Side-chain swaps in a nanobody against a desulfoferrodoxin domain protein

The target is a protein from Thermodesulfobacteriota containing a desulfoferrodoxin ferrous iron-binding domain, and the sequence here may be only part of it. The modelled site consists mostly of loops, with some helix and strand.

Target sequence: MPRNERIQTNRRDFLKISVRGIFLTTVLQLGLPFPAAANAPKEILLTYDAAAKTLTVQITHSSSSPTFHYIEKVEIKKGGKTISTTDYKSQPDQATFSYVYPIEAAPGDVLEVKASCSILGSRTEKLTVNQ

Starting binder, a 120-residue nanobody: QVQLQESGGGSVQAGGSLRLSCVASGSISLILEMDWYRQAPGKQRELVAGIDIRGRTKYGDFVKGRFTISRDNAKNTVYLQMDSLKPEDTAVYYCAALVALTRYDDAKYWGHGTQVTVSS

All structures and binding changes here come from computation, with nothing measured at the bench. Residues are numbered sequentially along each chain, not by an antibody scheme. Each candidate is made from the best design so far, the incumbent, and compared with it.

What happens on changing glutamate 33 to glutamine in CDR1, the nanobody's first binding loop? The starting design has no reliable placement on the target, so Glu33 has no contacts to describe. The candidate ranks about the same. It cannot be placed either, and the start remains the incumbent.

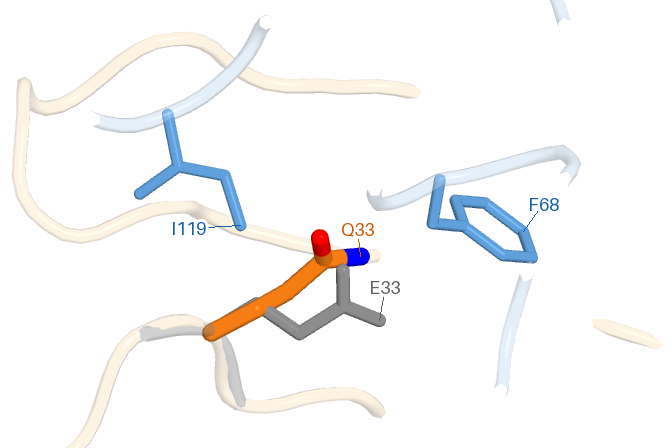
Glutamate 33 to glutamine near target Phe68 and Ile119, with the old side chain gray, the new one orange and target residues blue. In every panel, a dashed line is a polar contact in that particular model; the discussion ignores those that don't recur across predictions.

What about arginine 103 to alanine, in CDR3? Arg103 likewise has no dependable partners. Predicted affinity is essentially unchanged. The model still cannot settle on a position, so the swap is dropped.

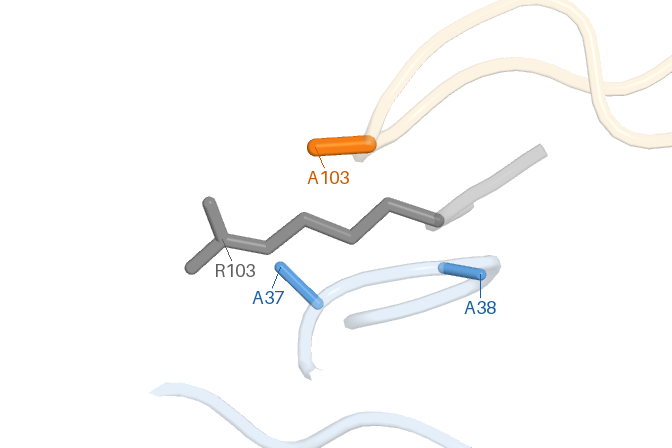
Arginine 103 to alanine, with target Ala37 and Ala38.

How does lysine 58 to arginine in CDR2 fare with aspartate 106 to serine in CDR3? Neither old residue has contacts that can be trusted. This candidate ranks better and becomes the incumbent. The nanobody now has a defined position, with Arg58 hydrogen-bonding to target Ser65 and resting against Phe68, while Ser106 only grazes target Asn39. Arginine's flat guanidinium group can both donate hydrogen bonds and lie against a ring, making it the likelier contributor, though the swaps are not separated here.

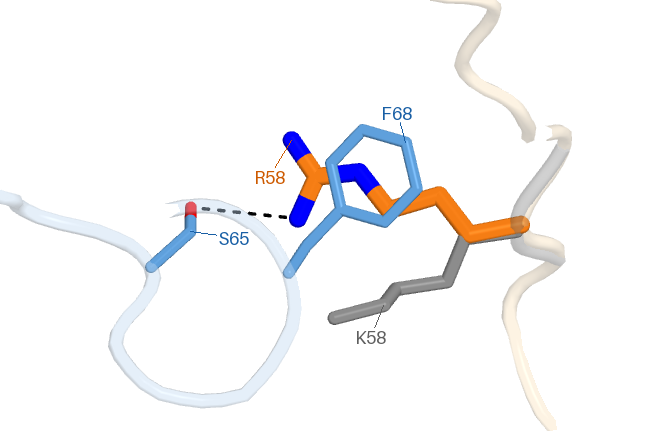
Lysine 58 to arginine, with target Ser65 and Phe68.

What comes of glutamate 33 to tyrosine with leucine 98 to glutamate? Glu33 lies against target Phe68, and Leu98 in CDR3 just brushes target His69 and Ile119. Predicted affinity rises, and both swaps are kept. The nanobody shifts, and Tyr33 covers target Ser65, Phe68 and His69. Glu98 fits against target Ser63 and Ser64, hydrogen-bonding to the Ser64 backbone and to His69. Binder Asp52, Tyr104 and Lys108 also gain contacts. A ring plausibly suits the aromatic patch and a carboxylate the polar one, but their shares are unknown.

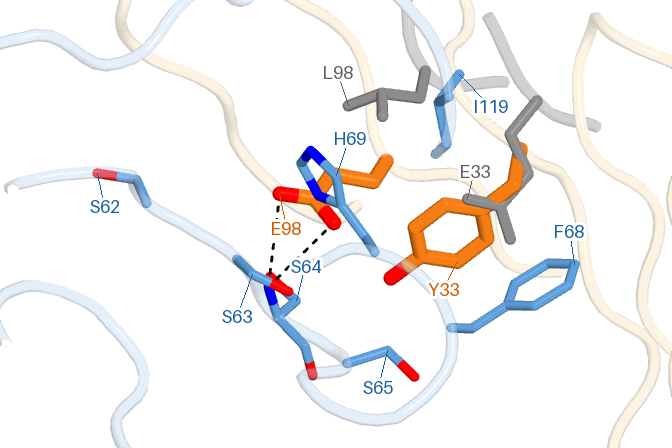
Glutamate 33 to tyrosine and leucine 98 to glutamate, with target Ser63, Ser64, Ser65, Phe68 and His69.

What is the effect of arginine 56 to leucine? This CDR2 arginine hydrogen-bonds to the backbone of target Phe68 and to Ser118, which it also leans on. The candidate is a poorer predicted binder and is set aside. Leu56 hardly reaches Phe68, and the nanobody moves. Leucine's side chain cannot form hydrogen bonds, which probably explains the loss, despite a new bond from binder Tyr104 to target Arg123.

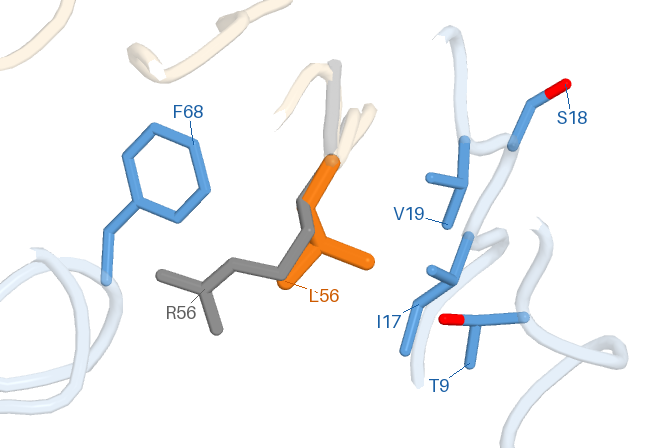
Arginine 56 to leucine, with target residues including Ile17 and Phe68.

And isoleucine 51 to leucine, also in CDR2? Ile51 makes only glancing contact with target Phe68. The prediction comes out about level, so the incumbent stays. Despite a shift in placement, Leu51 touches Phe68 just as lightly, suggesting that the branching of this side chain matters little.

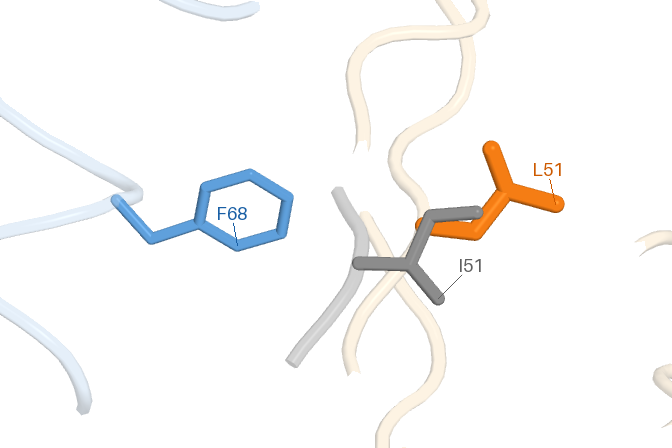
Isoleucine 51 to leucine, with target Phe68.

What follows from glutamate 98 to aspartate with tyrosine 104 to phenylalanine? Glu98 bridges target Ser64 and His69, and Tyr104 lies along target Ala40, Pro41 and Lys42. Predicted affinity decreases, and neither swap is kept. Asp98 hydrogen-bonds to Ser64 but no longer to His69, while Phe104 holds Pro41 and Lys42 and trades Ala40 for target Phe14. Aspartate may be too short to span the polar patch, though the missing tyrosine hydroxyl could also count.

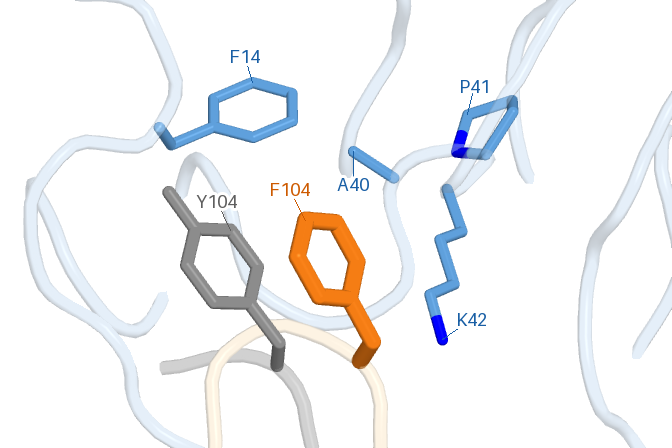
Tyrosine 104 to phenylalanine, with target Phe14, Ala40, Pro41 and Lys42.

How does CDR1 respond to leucine 30 to glutamine with leucine 32 to tyrosine? Leu30 skims target Ala38 and Leu120, and Leu32 sits against target Asn39 and Ile119. The pair comes out behind in the prediction and is discarded. Gln30 makes only light contacts, and Tyr32 keeps Asn39 but exchanges Ile119 for target His69. As the nanobody shifts, its Glu98 loses hold of target Ser64 and its Arg103 loses a backbone hydrogen bond to Asn39. The cost may therefore lie partly in disturbing CDR3.

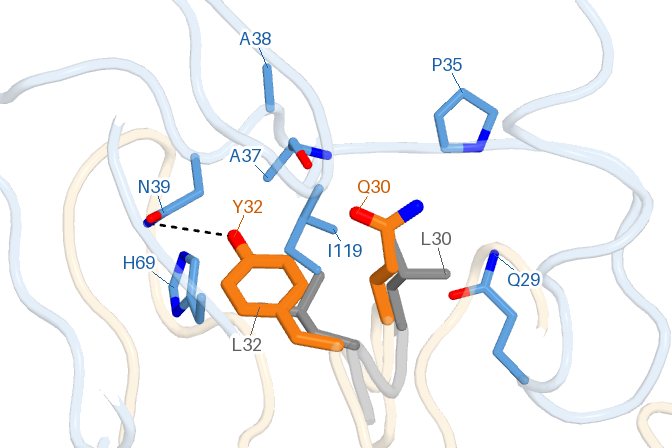
Leucine 30 to glutamine and leucine 32 to tyrosine, with target Pro35, Ala37, Asn39, His69 and Ile119.

What about leucine 30 to valine with leucine 32 to isoleucine? The old contacts are the same, faint for Leu30 and closer for Leu32. This candidate ranks worse, leaving both leucines in place. Val30 grazes target Pro35, and Ile32 adds target His69 to Asn39 and Ile119. Binder Tyr33 and Tyr104 gain hydrogen bonds, but Glu98 loses its bond to His69. In both pairs, residue 32 reaches His69 and Glu98 loses contacts, which hints at crowding without identifying the responsible swap.

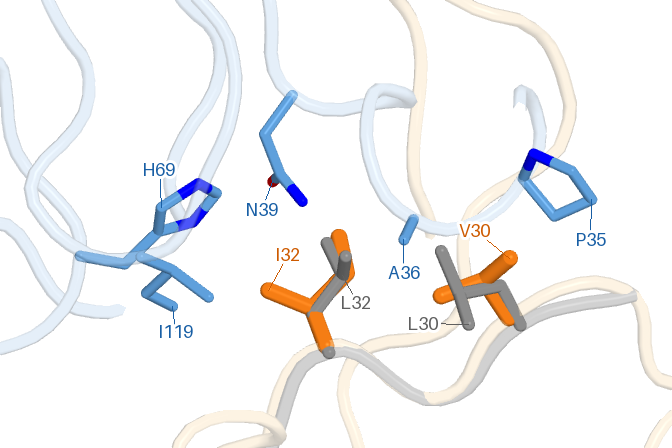
Leucine 30 to valine and leucine 32 to isoleucine, with target Pro35, Asn39, His69 and Ile119.

What does glycine 50 to tryptophan do alongside arginine 58 to tryptophan? Gly50 scarcely meets target Phe68, while Arg58 engages both Phe68 and Ser65. Predicted affinity falls, and the incumbent stands. Trp50 presses against Phe68, but Trp58 finds no stable partner. The nanobody moves, and despite some new contacts, its Arg56 loses the hydrogen bonds to target Phe68 and Ser118. Added bulk seems a poor exchange for the arginines' bonds.

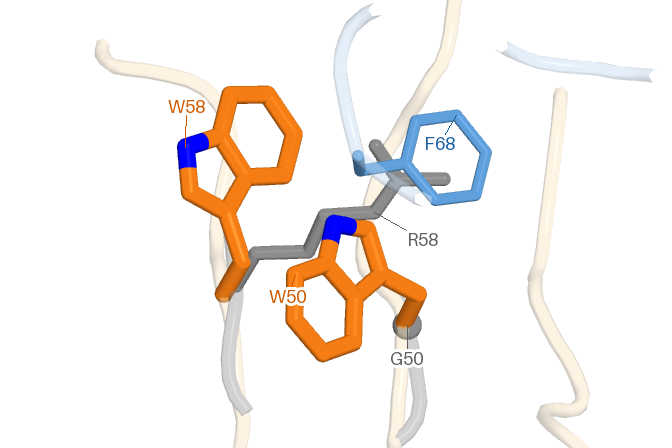
Glycine 50 to tryptophan and arginine 58 to tryptophan, with target Phe68.

How does arginine 58 to lysine fare with aspartate 105 to serine? Arg58 holds target Ser65 and Phe68, whereas Asp105 in CDR3 only brushes target Lys42 and Ser62. The candidate ranks far worse and is dropped. It can no longer be placed reliably. Every design with Lys58 has had this problem, suggesting that positive charge alone is insufficient, though Ser105 may contribute.

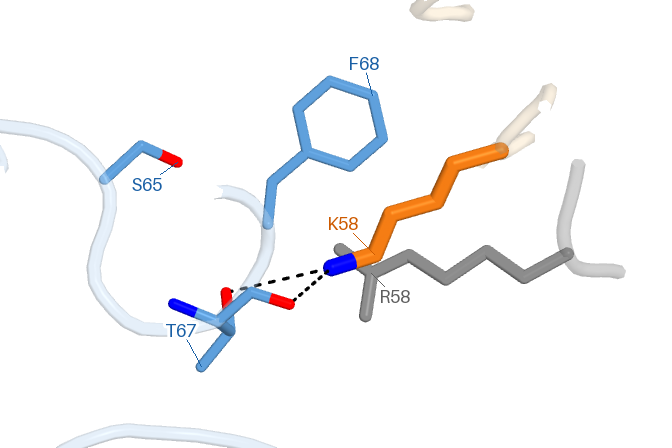
Arginine 58 to lysine, with target Ser65, Thr67 and Phe68.

What happens with tyrosine 33 to arginine alone? Tyr33 lies across target Ser65, Phe68 and His69. Predicted affinity falls sharply, so tyrosine stays. The model finds no convincing placement. Losing the ring probably matters, but even glutamate allowed a defined complex, so another positive charge near the binder's CDR2 arginines may do harm of its own.

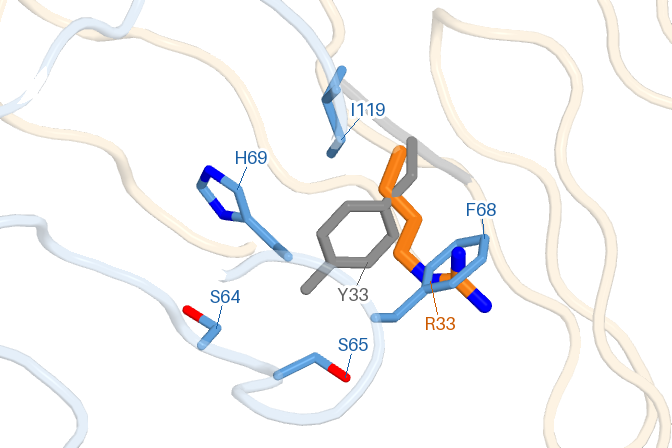
Tyrosine 33 to arginine, with target Ser64, Ser65, Phe68, His69 and Ile119.

What results from arginine 58 to phenylalanine with arginine 103 to leucine? Arg58 contacts target Ser65 and Phe68, while Arg103 rests on target Ala37 and pairs backbone to backbone with Asn39. The candidate is a poorer predicted binder and is not kept. Phe58 retains Phe68 without the Ser65 bond, and Leu103 meets target Arg11 instead of its old partners. In the shifted complex, binder Arg56 trades its hydrogen bonds for a salt bridge to target Glu72. A ring appears to do only part of Arg58's job, though either swap could be responsible.

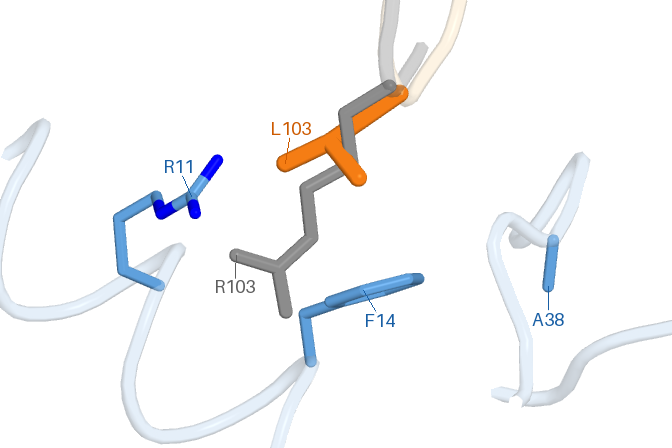
Arginine 103 to leucine, with target Arg11, Phe14 and Ala38.

And arginine 58 to glycine by itself? This removes the side chain that meets target Ser65 and Phe68. The candidate comes out far behind in the prediction, and Arg58 stays. No trustworthy placement remains. With only one residue changed, this is the most direct evidence that Arg58 anchors the modelled complex.

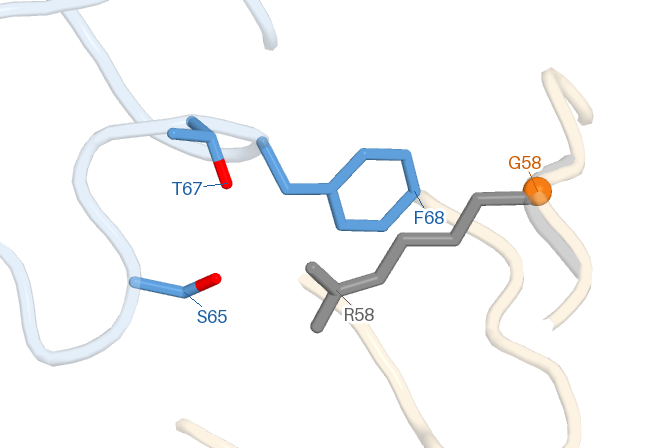
Arginine 58 to glycine, with target Ser65, Thr67 and Phe68.

What does aspartate 52 to threonine do in CDR2? Asp52 sits against target Phe68 and Ile119. Predicted affinity increases, making this the incumbent. Thr52 has the same partners, and binder Arg54 actually loses a salt bridge to target Glu72 and a hydrogen bond to the Ser118 backbone. The contacts alone do not explain the gain, but a neutral, methyl-bearing side chain may suit these nonpolar neighbours better than a charged one.

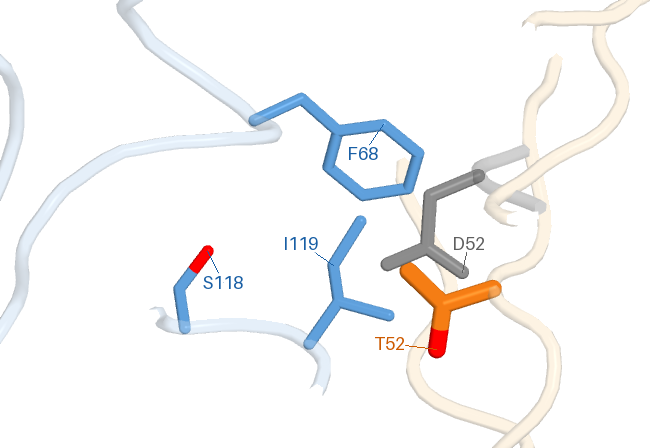
Aspartate 52 to threonine, with target Phe68, Ser118 and Ile119.

What about lysine 108 to aspartate, in CDR3? Lys108 leans on target Ser64 and forms a backbone hydrogen bond with target Glu5. The candidate comes out ahead in the prediction and takes over as incumbent. The nanobody shifts, the Glu5 bond goes, and Asp108 hydrogen-bonds to Ser64. A short carboxylate is plausibly a better partner for this serine than lysine's flexible chain.

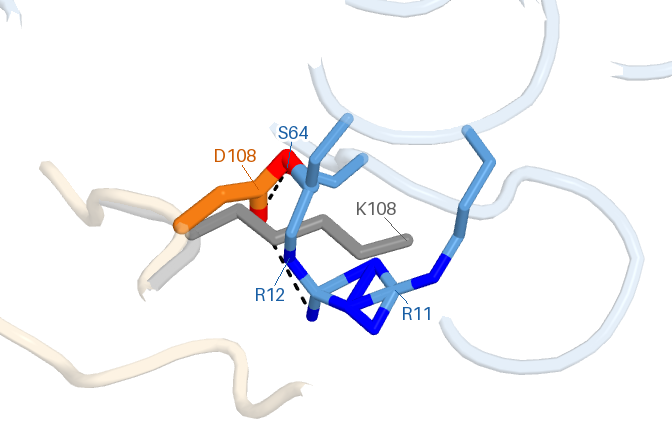
Lysine 108 to aspartate, with target Arg11, Arg12 and Ser64.

How does leucine 30 to tyrosine fare with aspartate 108 to lysine? Leu30 now nestles against target Phe34 and Leu120, and Asp108 hydrogen-bonds to target Ser64. Predicted affinity falls, and the incumbent holds. The nanobody moves, Tyr30 contacts target Ala38 instead, and binder Ile53 and Arg54 reach Leu120. Lys108 touches Ser64 without bonding to it. Undoing the previous gain could account for the drop, so tyrosine's own effect is uncertain.

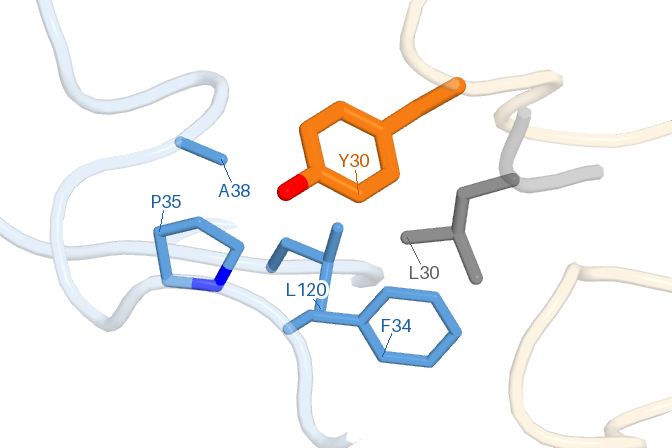
Leucine 30 to tyrosine, with target Phe34, Pro35, Ala38 and Leu120.

The best design overall carries Tyr33, Thr52, Arg58, Glu98, Ser106 and Asp108. It ranks far better than the start, although confidence in its predicted interface is only moderate.

Its sequence: QVQLQESGGGSVQAGGSLRLSCVASGSISLILYMDWYRQAPGKQRELVAGITIRGRTRYGDFVKGRFTISRDNAKNTVYLQMDSLKPEDTAVYYCAAEVALTRYDSADYWGHGTQVTVSS

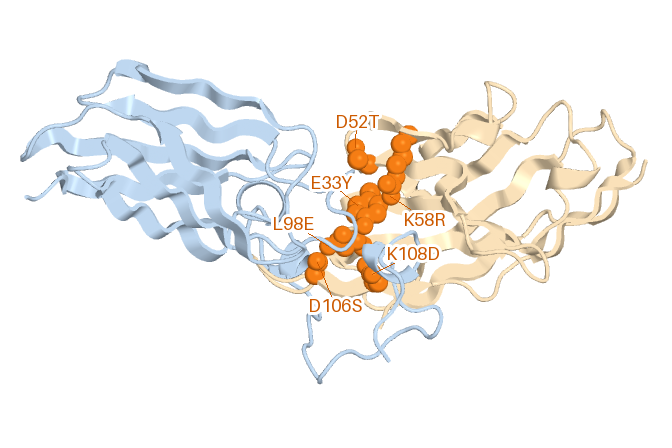
The whole final complex, with the target pale blue, the binder pale orange and side chains that differ from the start as orange spheres.

The predictions favor a binder built around target Phe68 and Ile119, with polar groups reaching the nearby serines and His69. Binder position 58 wants arginine, to lie on Phe68 and bond to Ser65, and position 56 wants arginine for Ser118 and the Phe68 backbone. Tyrosine at 33 and neutral threonine at 52 suit the nonpolar surface. Acidic side chains face Ser64, with aspartate at 108 and, on less direct evidence, glutamate at 98, which also reaches His69. Binder Leu30, Leu32, Arg103 and Tyr104 cover the target stretch from Phe34 to Lys42, though their individual worth is unresolved.

The predictions argue most strongly against removing Arg58 or putting arginine at 33. They also disfavor trading the hydrogen bonds of Arg56 for a nonpolar side chain and, more tentatively, adding bulk around Phe68 or changing CDR1 in ways that dislodge Glu98.